The site on the heat shock protein Hsp15 from Parvularculaceae poses a mixed chemical problem. Its strands expose hydrophobic side chains right beside arginines, and a neighbouring loop offers a proline ring and polar backbone. A binder has to cover the greasy surface without leaving the charged and polar groups around it unsatisfied.

Target sequence: MTHLPLAARVAPAPPPATQRIDKWLWCARIFRTRTLATKIVAEGSMRLTRGGDTMRVDKPSCLVRPGDRIAFLVGGRLRVLEVRACGLRRGPAREAALLYVDRSPQPASPLNSGKEAPCSRS

Starting design, a helical minibinder of 74 residues: HNHYYGLVEKMSIEEMLKMLREMREWFRKNGISKEEQKIRIKILRELFLDAIEPGLREEFKKRFDKYAEEILAQ

Computed backbone of the complex, before any changes:
Amino acid sequence: MTHLPLAARVAPAPPPATQRIDKWLWCARIFRTRTLATKIVAEGSMRLTRGGDTMRVDKPSCLVRPGDRIAFLVGGRLRVLEVRACGLRRGPAREAALLYVDRSPQPASPLNSGKEAPCSRS
Amino acid sequence: HNHYYGLVEKMSIEEMLKMLREMREWFRKNGISKEEQKIRIKILRELFLDAIEPGLREEFKKRFDKYAEEILAQ
């Protein structure tokens, strides 16, 4: 019943349907900095699986979207991440973890441990 | 903290085979279907070919593929 006809009101834009892979990796806290994410992607050692097709990713501007799987090697481990959402920002770890499902053969850890260096041995 | 940024520029064949053995154990522990195993082995193979010295690729393929066939035969 109560109506607020604020036709001029501007709602925040939703997250984009696609996102540059380097920004996505940074928002998801997979890499510490945007520059590092850009550099890693440019090395051409990532694979993107979409609709059953796997392709090489070597351009940081490559767009990802929900359902994509990104596979790469880091610190002697295979990471396989399924994109669930694009990130509006690089938020805290719990927000970042919502951007993907970890499908790695040996999961590094559940939520909140992605800040640890992959090869660190304490 | 270790500030390792995740880039591994080169891997030895031994490191690669160790990862494949670890993935085999992961398959067993999690009941991964043969179809999914094939997909993951194929992706891993492609990633390793990118990470290995070009001159070692033929030796790598021979050794990797032999073990991969053993994994999938079981």

Every structure here is computed and every binding outcome is inferred from those models, with nothing measured. Each design is built on the baseline, the best design so far, and compared with it. Substitutions are always in the binder.

Leu44→Tyr, in helix 2, is predicted to leave binding about the same. The leucine rests against target Leu78, and the larger ring also reaches Val80 and Pro105. The pose shifts, and binder Met11 takes over from Leu47 in touching target Leu73. Gains and losses may cancel, and Leu44 stays.

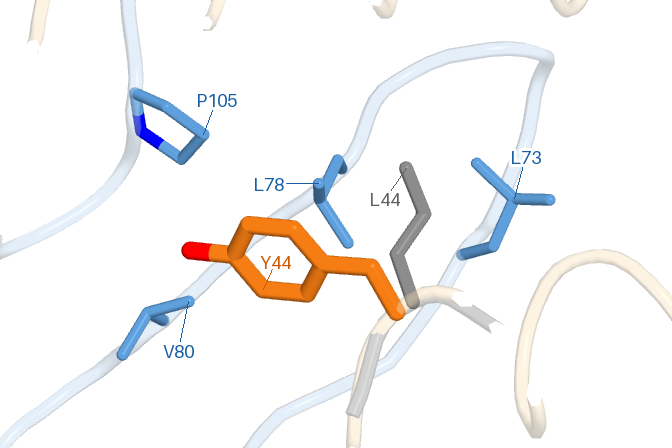
Leu44→Tyr, with the old side chain in gray, the new one in orange, and target Leu73, Leu78, Val80 and Pro105 in blue. These views use one predicted model apiece and draw its polar contacts as dashes; some don't hold up in repeat predictions, and the text doesn't count them.

Arg40→Gln, in helix 2, is predicted to impair binding severely. The arginine hydrogen bonds to the backbone of target Arg103, despite lying near the like charge of target Arg69. Glutamine removes that repulsion but only grazes Arg103 and Pro105, which suggests that a firm hold on this loop matters more than relieving the charge. The baseline keeps Arg40.

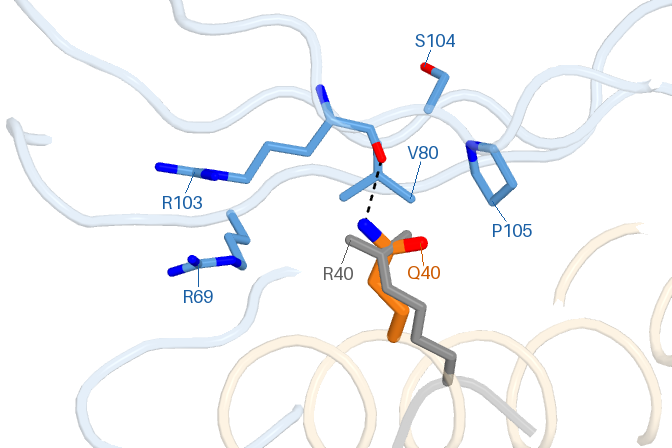
Arg40→Gln beside target Arg69, Val80, Arg103 and Pro105.

With Asp50→Pro, in helix 2, predicted binding is greatly impaired. The aspartate forms salt bridges with target Arg47 and Arg56, whereas the proline variant cannot be placed reliably. Proline both removes the charge and restricts the helical backbone, and either could be responsible. Asp50 is retained.

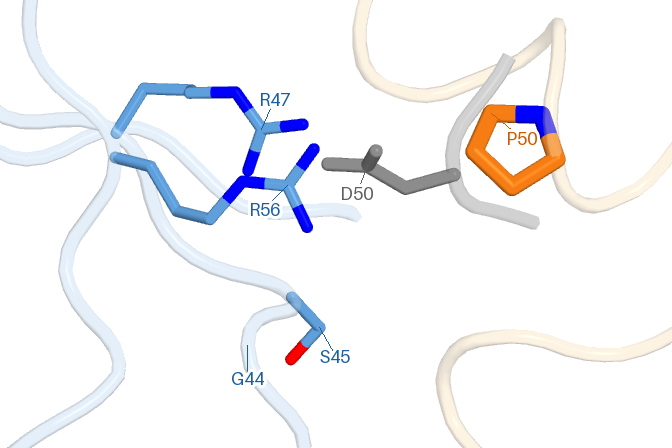
Asp50→Pro near target Gly44, Ser45, Arg47 and Arg56.

Trp26→Tyr in helix 1 and Leu47→Asp in helix 2 are together predicted to impair binding sharply. Trp26 lies against target Ser104 and Pro105 and hydrogen bonds to the Pro105 backbone, while Leu47 nestles among target Arg47, Ala71, Phe72 and Leu73. The variant has no dependable binding mode and is dropped. A carboxylate on a largely nonpolar patch is probably costly, but the smaller ring at position 26 may contribute too.

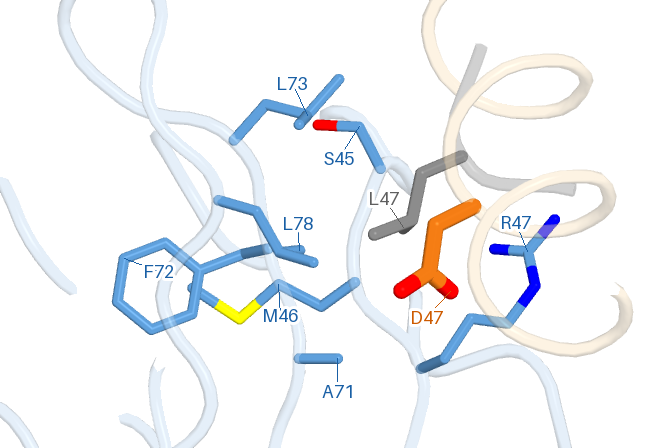
Leu47→Asp laid onto the earlier design's pose, among target Arg47, Ala71, Phe72 and Leu73.

Tyr67→Glu, in helix 3, is predicted to improve binding. Neither residue makes a persistent contact with the target, so the contacts do not explain the gain. Extra negative charge might suit an arginine-rich site from a distance, or the effect might lie within the binder's own fold. This design becomes the baseline.

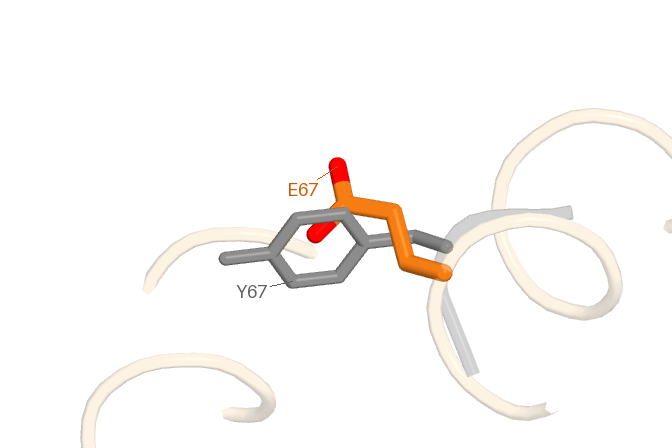
Tyr67→Glu, with no target residue close enough to draw.

Combining Trp26→Pro with Glu36→Asp is predicted to impair binding heavily. In the baseline, Trp26 covers target Ser104 and Pro105, and Glu36 in helix 2 pairs with target Arg69. The variant's position on the target is uncertain, and it is set aside. Proline removes the broad ring and may distort helix 1, while aspartate shortens the acid's reach, and this design cannot separate the two effects.

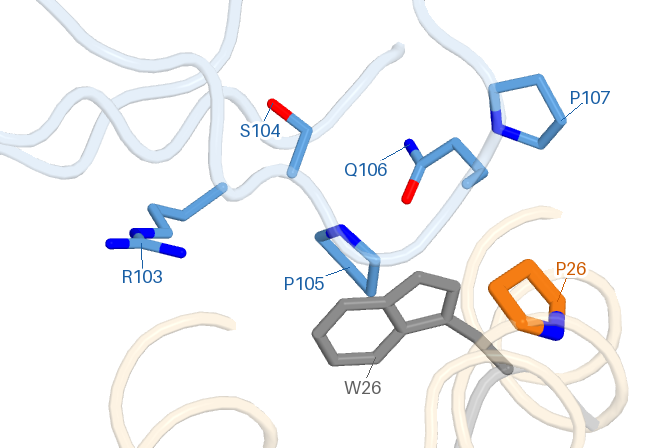
Trp26→Pro beside the target stretch from Arg103 to Pro107.

Leu7→Phe with Glu46→Val greatly impairs predicted binding. Leu7, in the binder's N-terminal loop, touches target Ile40 and Leu73, and Glu46 in helix 2 forms a salt bridge with target Arg47. No trustworthy complex emerges after the change. Valine cannot keep the ion pair and is a poorer helix former, though the bulk of phenylalanine could also matter. Neither is kept.

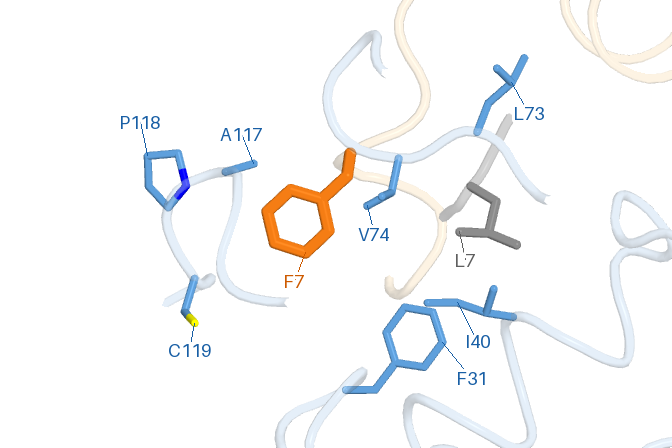
Leu7→Phe laid onto the earlier design's pose, near target Phe31, Ile40, Leu73 and Val74.

Glu36→Phe and Leu47→Arg, both in helix 2, are predicted to impair binding severely. The model no longer settles on a placement. Phenylalanine cannot replace the salt bridge to target Arg69, and arginine would bring positive charge to the leucine's hydrophobic seat beside target Arg47. Both are plausible liabilities, and the baseline stands.

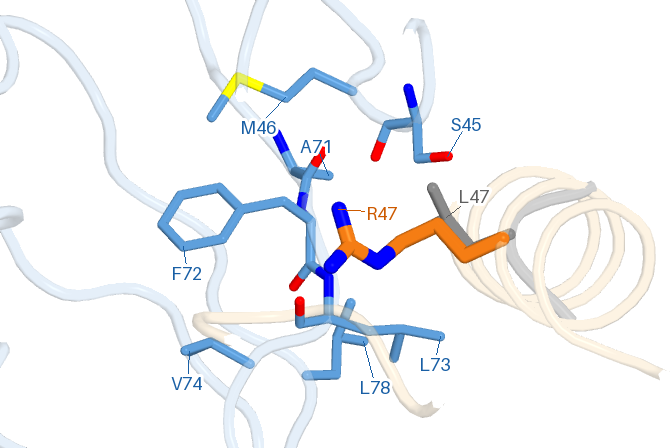
Leu47→Arg laid onto the earlier design's pose, with target Ala71, Phe72, Leu73 and Leu78.

Lys61→Leu, in helix 3, makes little difference to predicted binding. The position has no lasting contact with the target before or after, which may be why it tolerates the change. Binder Trp26 picks up a contact with target Gln106 without evident benefit, and the substitution is not carried forward.

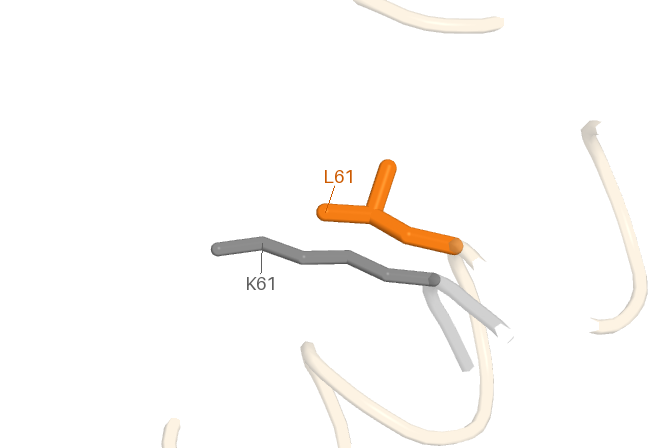
Lys61→Leu, with no target residue near enough to show.

Pairing Trp26→Ile with Leu47→Trp is predicted to impair binding by a wide margin. The baseline's contacts with target Ser104 and Pro105 and with the patch around Ala71 give way to an unresolved pose. Both new residues are hydrophobic, so size and shape seem to matter: isoleucine may cover too little of the loop, or tryptophan may crowd the patch. The pair is discarded.

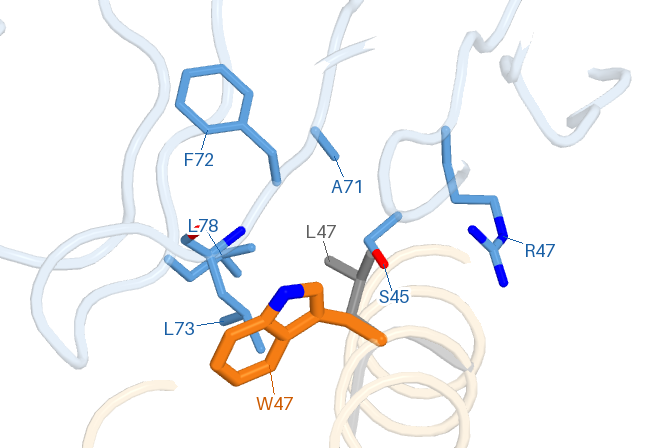
Leu47→Trp laid onto the earlier design's pose, against target Arg47, Ala71, Phe72 and Leu73.

Glu36→Lys is predicted to impair binding greatly. The glutamate's salt bridge to target Arg69 is no longer possible, and the binder cannot be positioned with confidence. Repulsion between the lysine and Arg69 is a likely cause, especially with binder Arg40 already close to that arginine. Glu36 stays.

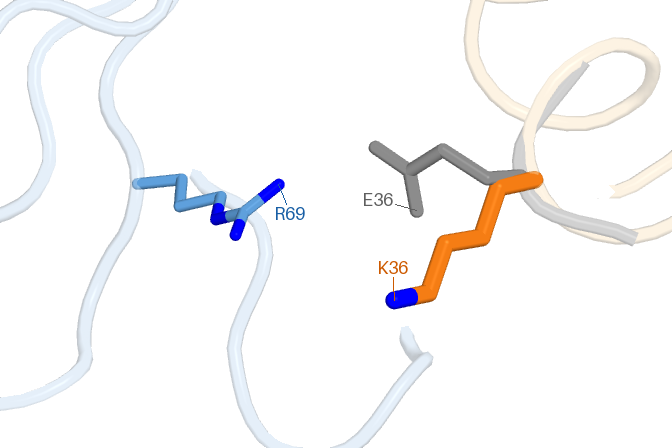
Glu36→Lys with target Arg69.

Arg40→Tyr together with Phe48→Ser, both in helix 2, is predicted to improve binding. Tyrosine preserves the arginine's contact with target Val80 and its hydrogen bond to the Arg103 backbone, adds a contact with Pro105, and removes the positive charge near Arg69. Serine only brushes target Leu73, where phenylalanine lay against it.

Elsewhere, binder Met11 now meets target Gly76 and binder Met19 reaches target Leu73, while Met19 and Leu44 both leave target Leu78. A neutral ring that still bonds to the loop is an appealing explanation, but neither substitution is tested alone. Both join Glu67 in the new baseline.

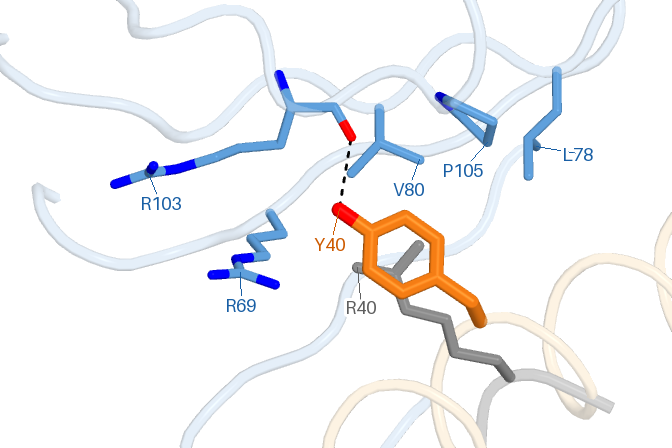
Arg40→Tyr among target Arg69, Leu78, Val80, Arg103 and Pro105.

Gly6→Ile with Leu47→Met is predicted to impair binding. Position 6, in the N-terminal loop, only skims the target, at Ile40 before and Val74 after. Methionine touches the same target residues as leucine, namely Arg47, Ala71, Phe72 and Leu73, so the contacts leave the loss unexplained. Ordering a more flexible methionine or losing glycine's backbone freedom could each carry a cost. Neither is adopted.

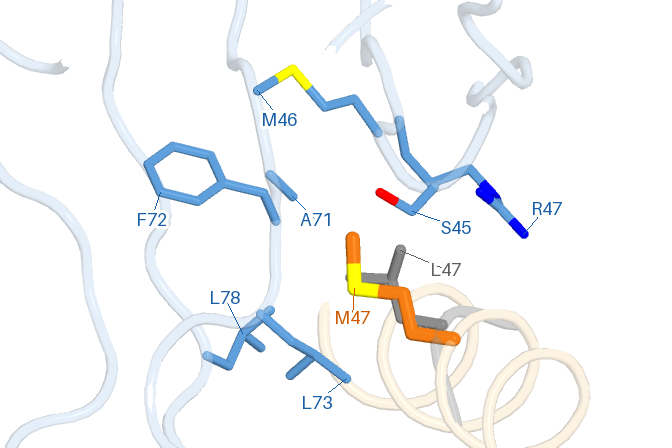
Leu47→Met against target Arg47, Ala71, Phe72 and Leu73.

After His1→Gln, predicted binding is essentially unchanged. The binder's first residue does not engage the target steadily in either form, so there is probably little to gain or lose here. The baseline keeps histidine.

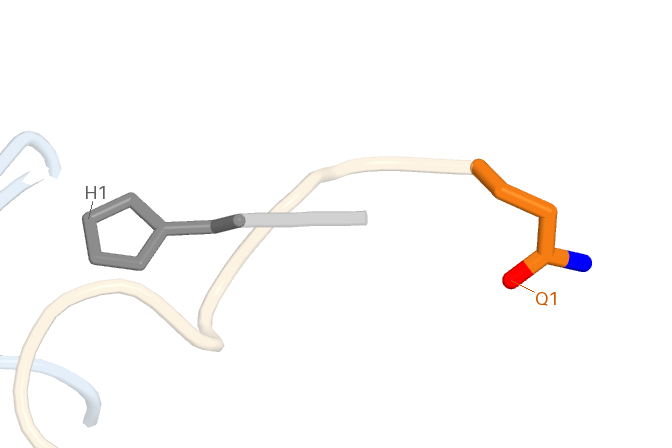
His1→Gln, with the old binder laid onto the new pose and no target residue close enough to draw.

Lys29→Arg with Glu36→Asp is predicted to bind about as well as the baseline. In helix 1, where lysine has no steady partner, arginine hydrogen bonds to the backbone of target Gln106 and touches Ala108. The shorter acid at position 36 loses the salt bridge to target Arg69. These changes may offset each other, or both may be minor, and they are not carried forward.

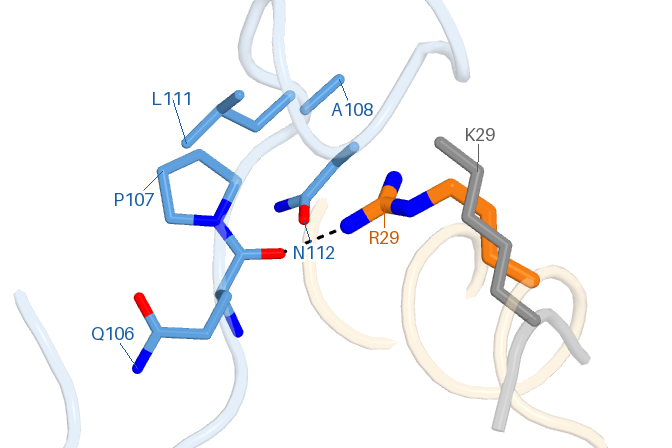
Lys29→Arg near target Gln106, Pro107 and Ala108.

Leu7→Ile with Glu36→Asp leaves predicted binding roughly level. Leucine touches target Ile40, and isoleucine extends this to Phe31 and Val74. Here the aspartate does keep the salt bridge with target Arg69. The baseline is unchanged, but two neutral designs containing Asp36 suggest that proline was the main problem in the earlier pairing with Trp26→Pro.

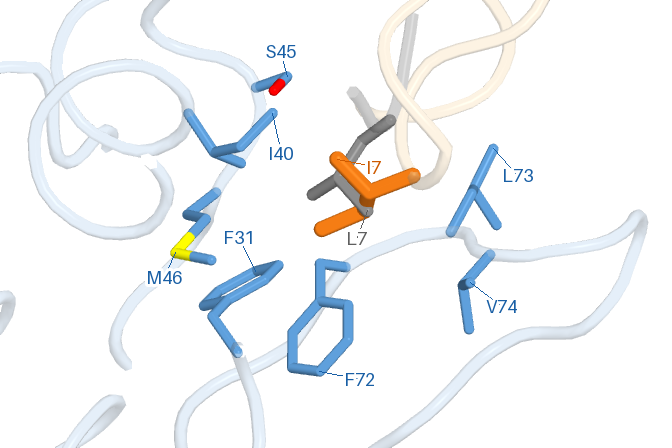
Leu7→Ile near target Phe31, Ile40 and Val74.

Tyr40→Glu is predicted to impair binding severely. Glutamate gains a salt bridge with target Arg69 but gives up the contacts with Val80 and Pro105 and the hydrogen bond to the Arg103 backbone. Binder Trp26 also loses touch with target Ser104. As with glutamine, the side chain seems too short to secure the loop, and a matching charge does not compensate. Tyr40 stays.

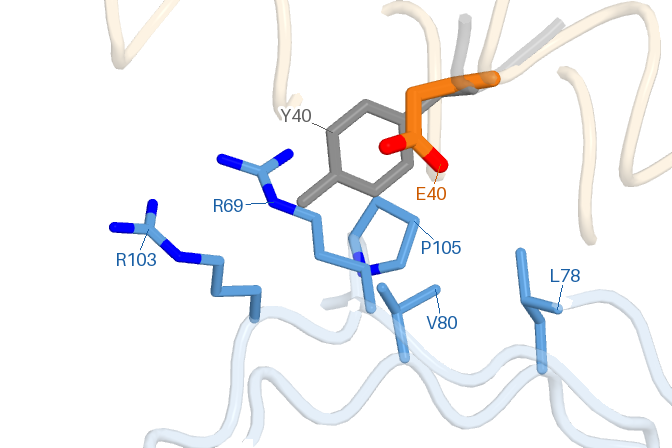
Tyr40→Glu among target Arg69, Val80, Arg103 and Pro105.

With Glu46→Ser and Leu47→Lys, predicted binding is greatly impaired. Serine loses the salt bridge to target Arg47. Lysine pairs with target Glu43 and retains only Leu73 from the leucine's patch. The pose shifts, bringing binder Ile39 against target Arg47 and Thr54 and binder Tyr40 against target Leu78, while binder Met11 leaves target Gly76 and binder Met19 leaves target Leu73 and Arg77. The new contacts apparently cannot repay those lost, and the design is dropped.

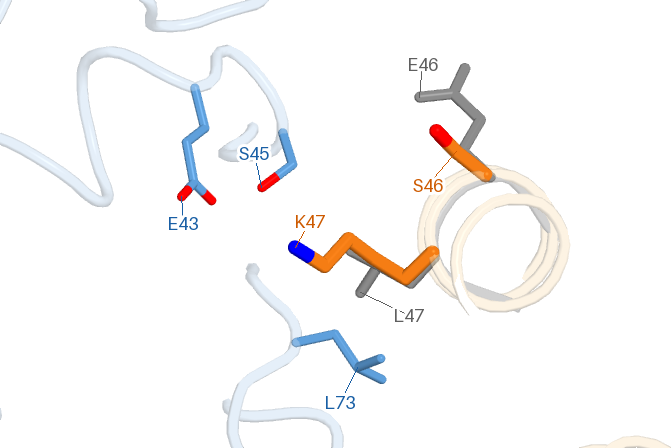
Leu47→Lys and Glu46→Ser, with the old binder laid onto the new pose, near target Glu43, Ser45 and Leu73.

The best design overall carries Arg40→Tyr, Phe48→Ser and Tyr67→Glu. It is predicted to improve binding greatly over the start, and its interface is modelled with confidence.

Final sequence: HNHYYGLVEKMSIEEMLKMLREMREWFRKNGISKEEQKIYIKILRELSLDAIEPGLREEFKKRFDKEAEEILAQ

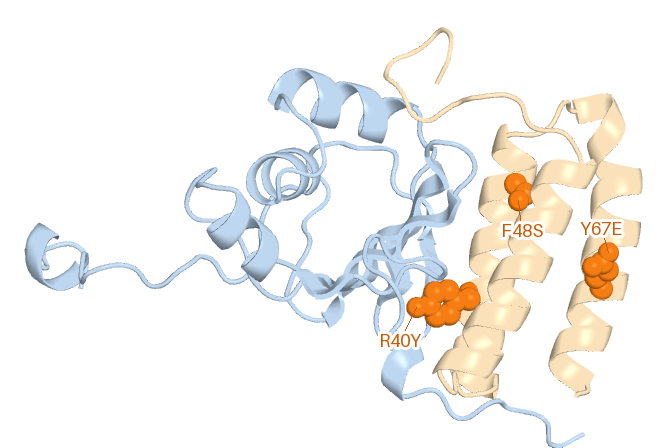
The whole final complex, with the target in pale blue, the binder in pale orange and the side chains that differ from the start as orange spheres.

The predictions favor a binder whose helix 2 presents a nonpolar centre with acids at either end. Leu47 sits on target Arg47, Ala71, Phe72 and Leu73, with binder Ile43 alongside on target Thr54 and Ala71. Every replacement of Leu47 fares worse, methionine least so, although each comes with a second substitution. Binder Glu46 and Asp50 pair with target Arg47, and Asp50 also with target Arg56. Position 36 faces target Arg69 and appears to accept either acid.

At the target loop from Arg103 to Pro105, the models favor large side chains. Binder position 40 does best with one long enough to hydrogen bond to the backbone, and tyrosine does so while covering target Val80 and Pro105. Binder Trp26 and Met23 lie on the same loop, though the case for tryptophan also rests on paired substitutions. Binder Leu7, Val8, Met11 and Met19 extend the nonpolar contact, and Glu22 pairs with target Arg77. Away from the interface, glutamate is favored over tyrosine at position 67.

The predictions argue against lysine at binder position 36, glutamine or glutamate at 40, proline in the contacting helices, and probably charge or extra bulk at 47. They also disfavor gaining a salt bridge at the expense of close nonpolar contact or the hydrogen bond to the target's backbone.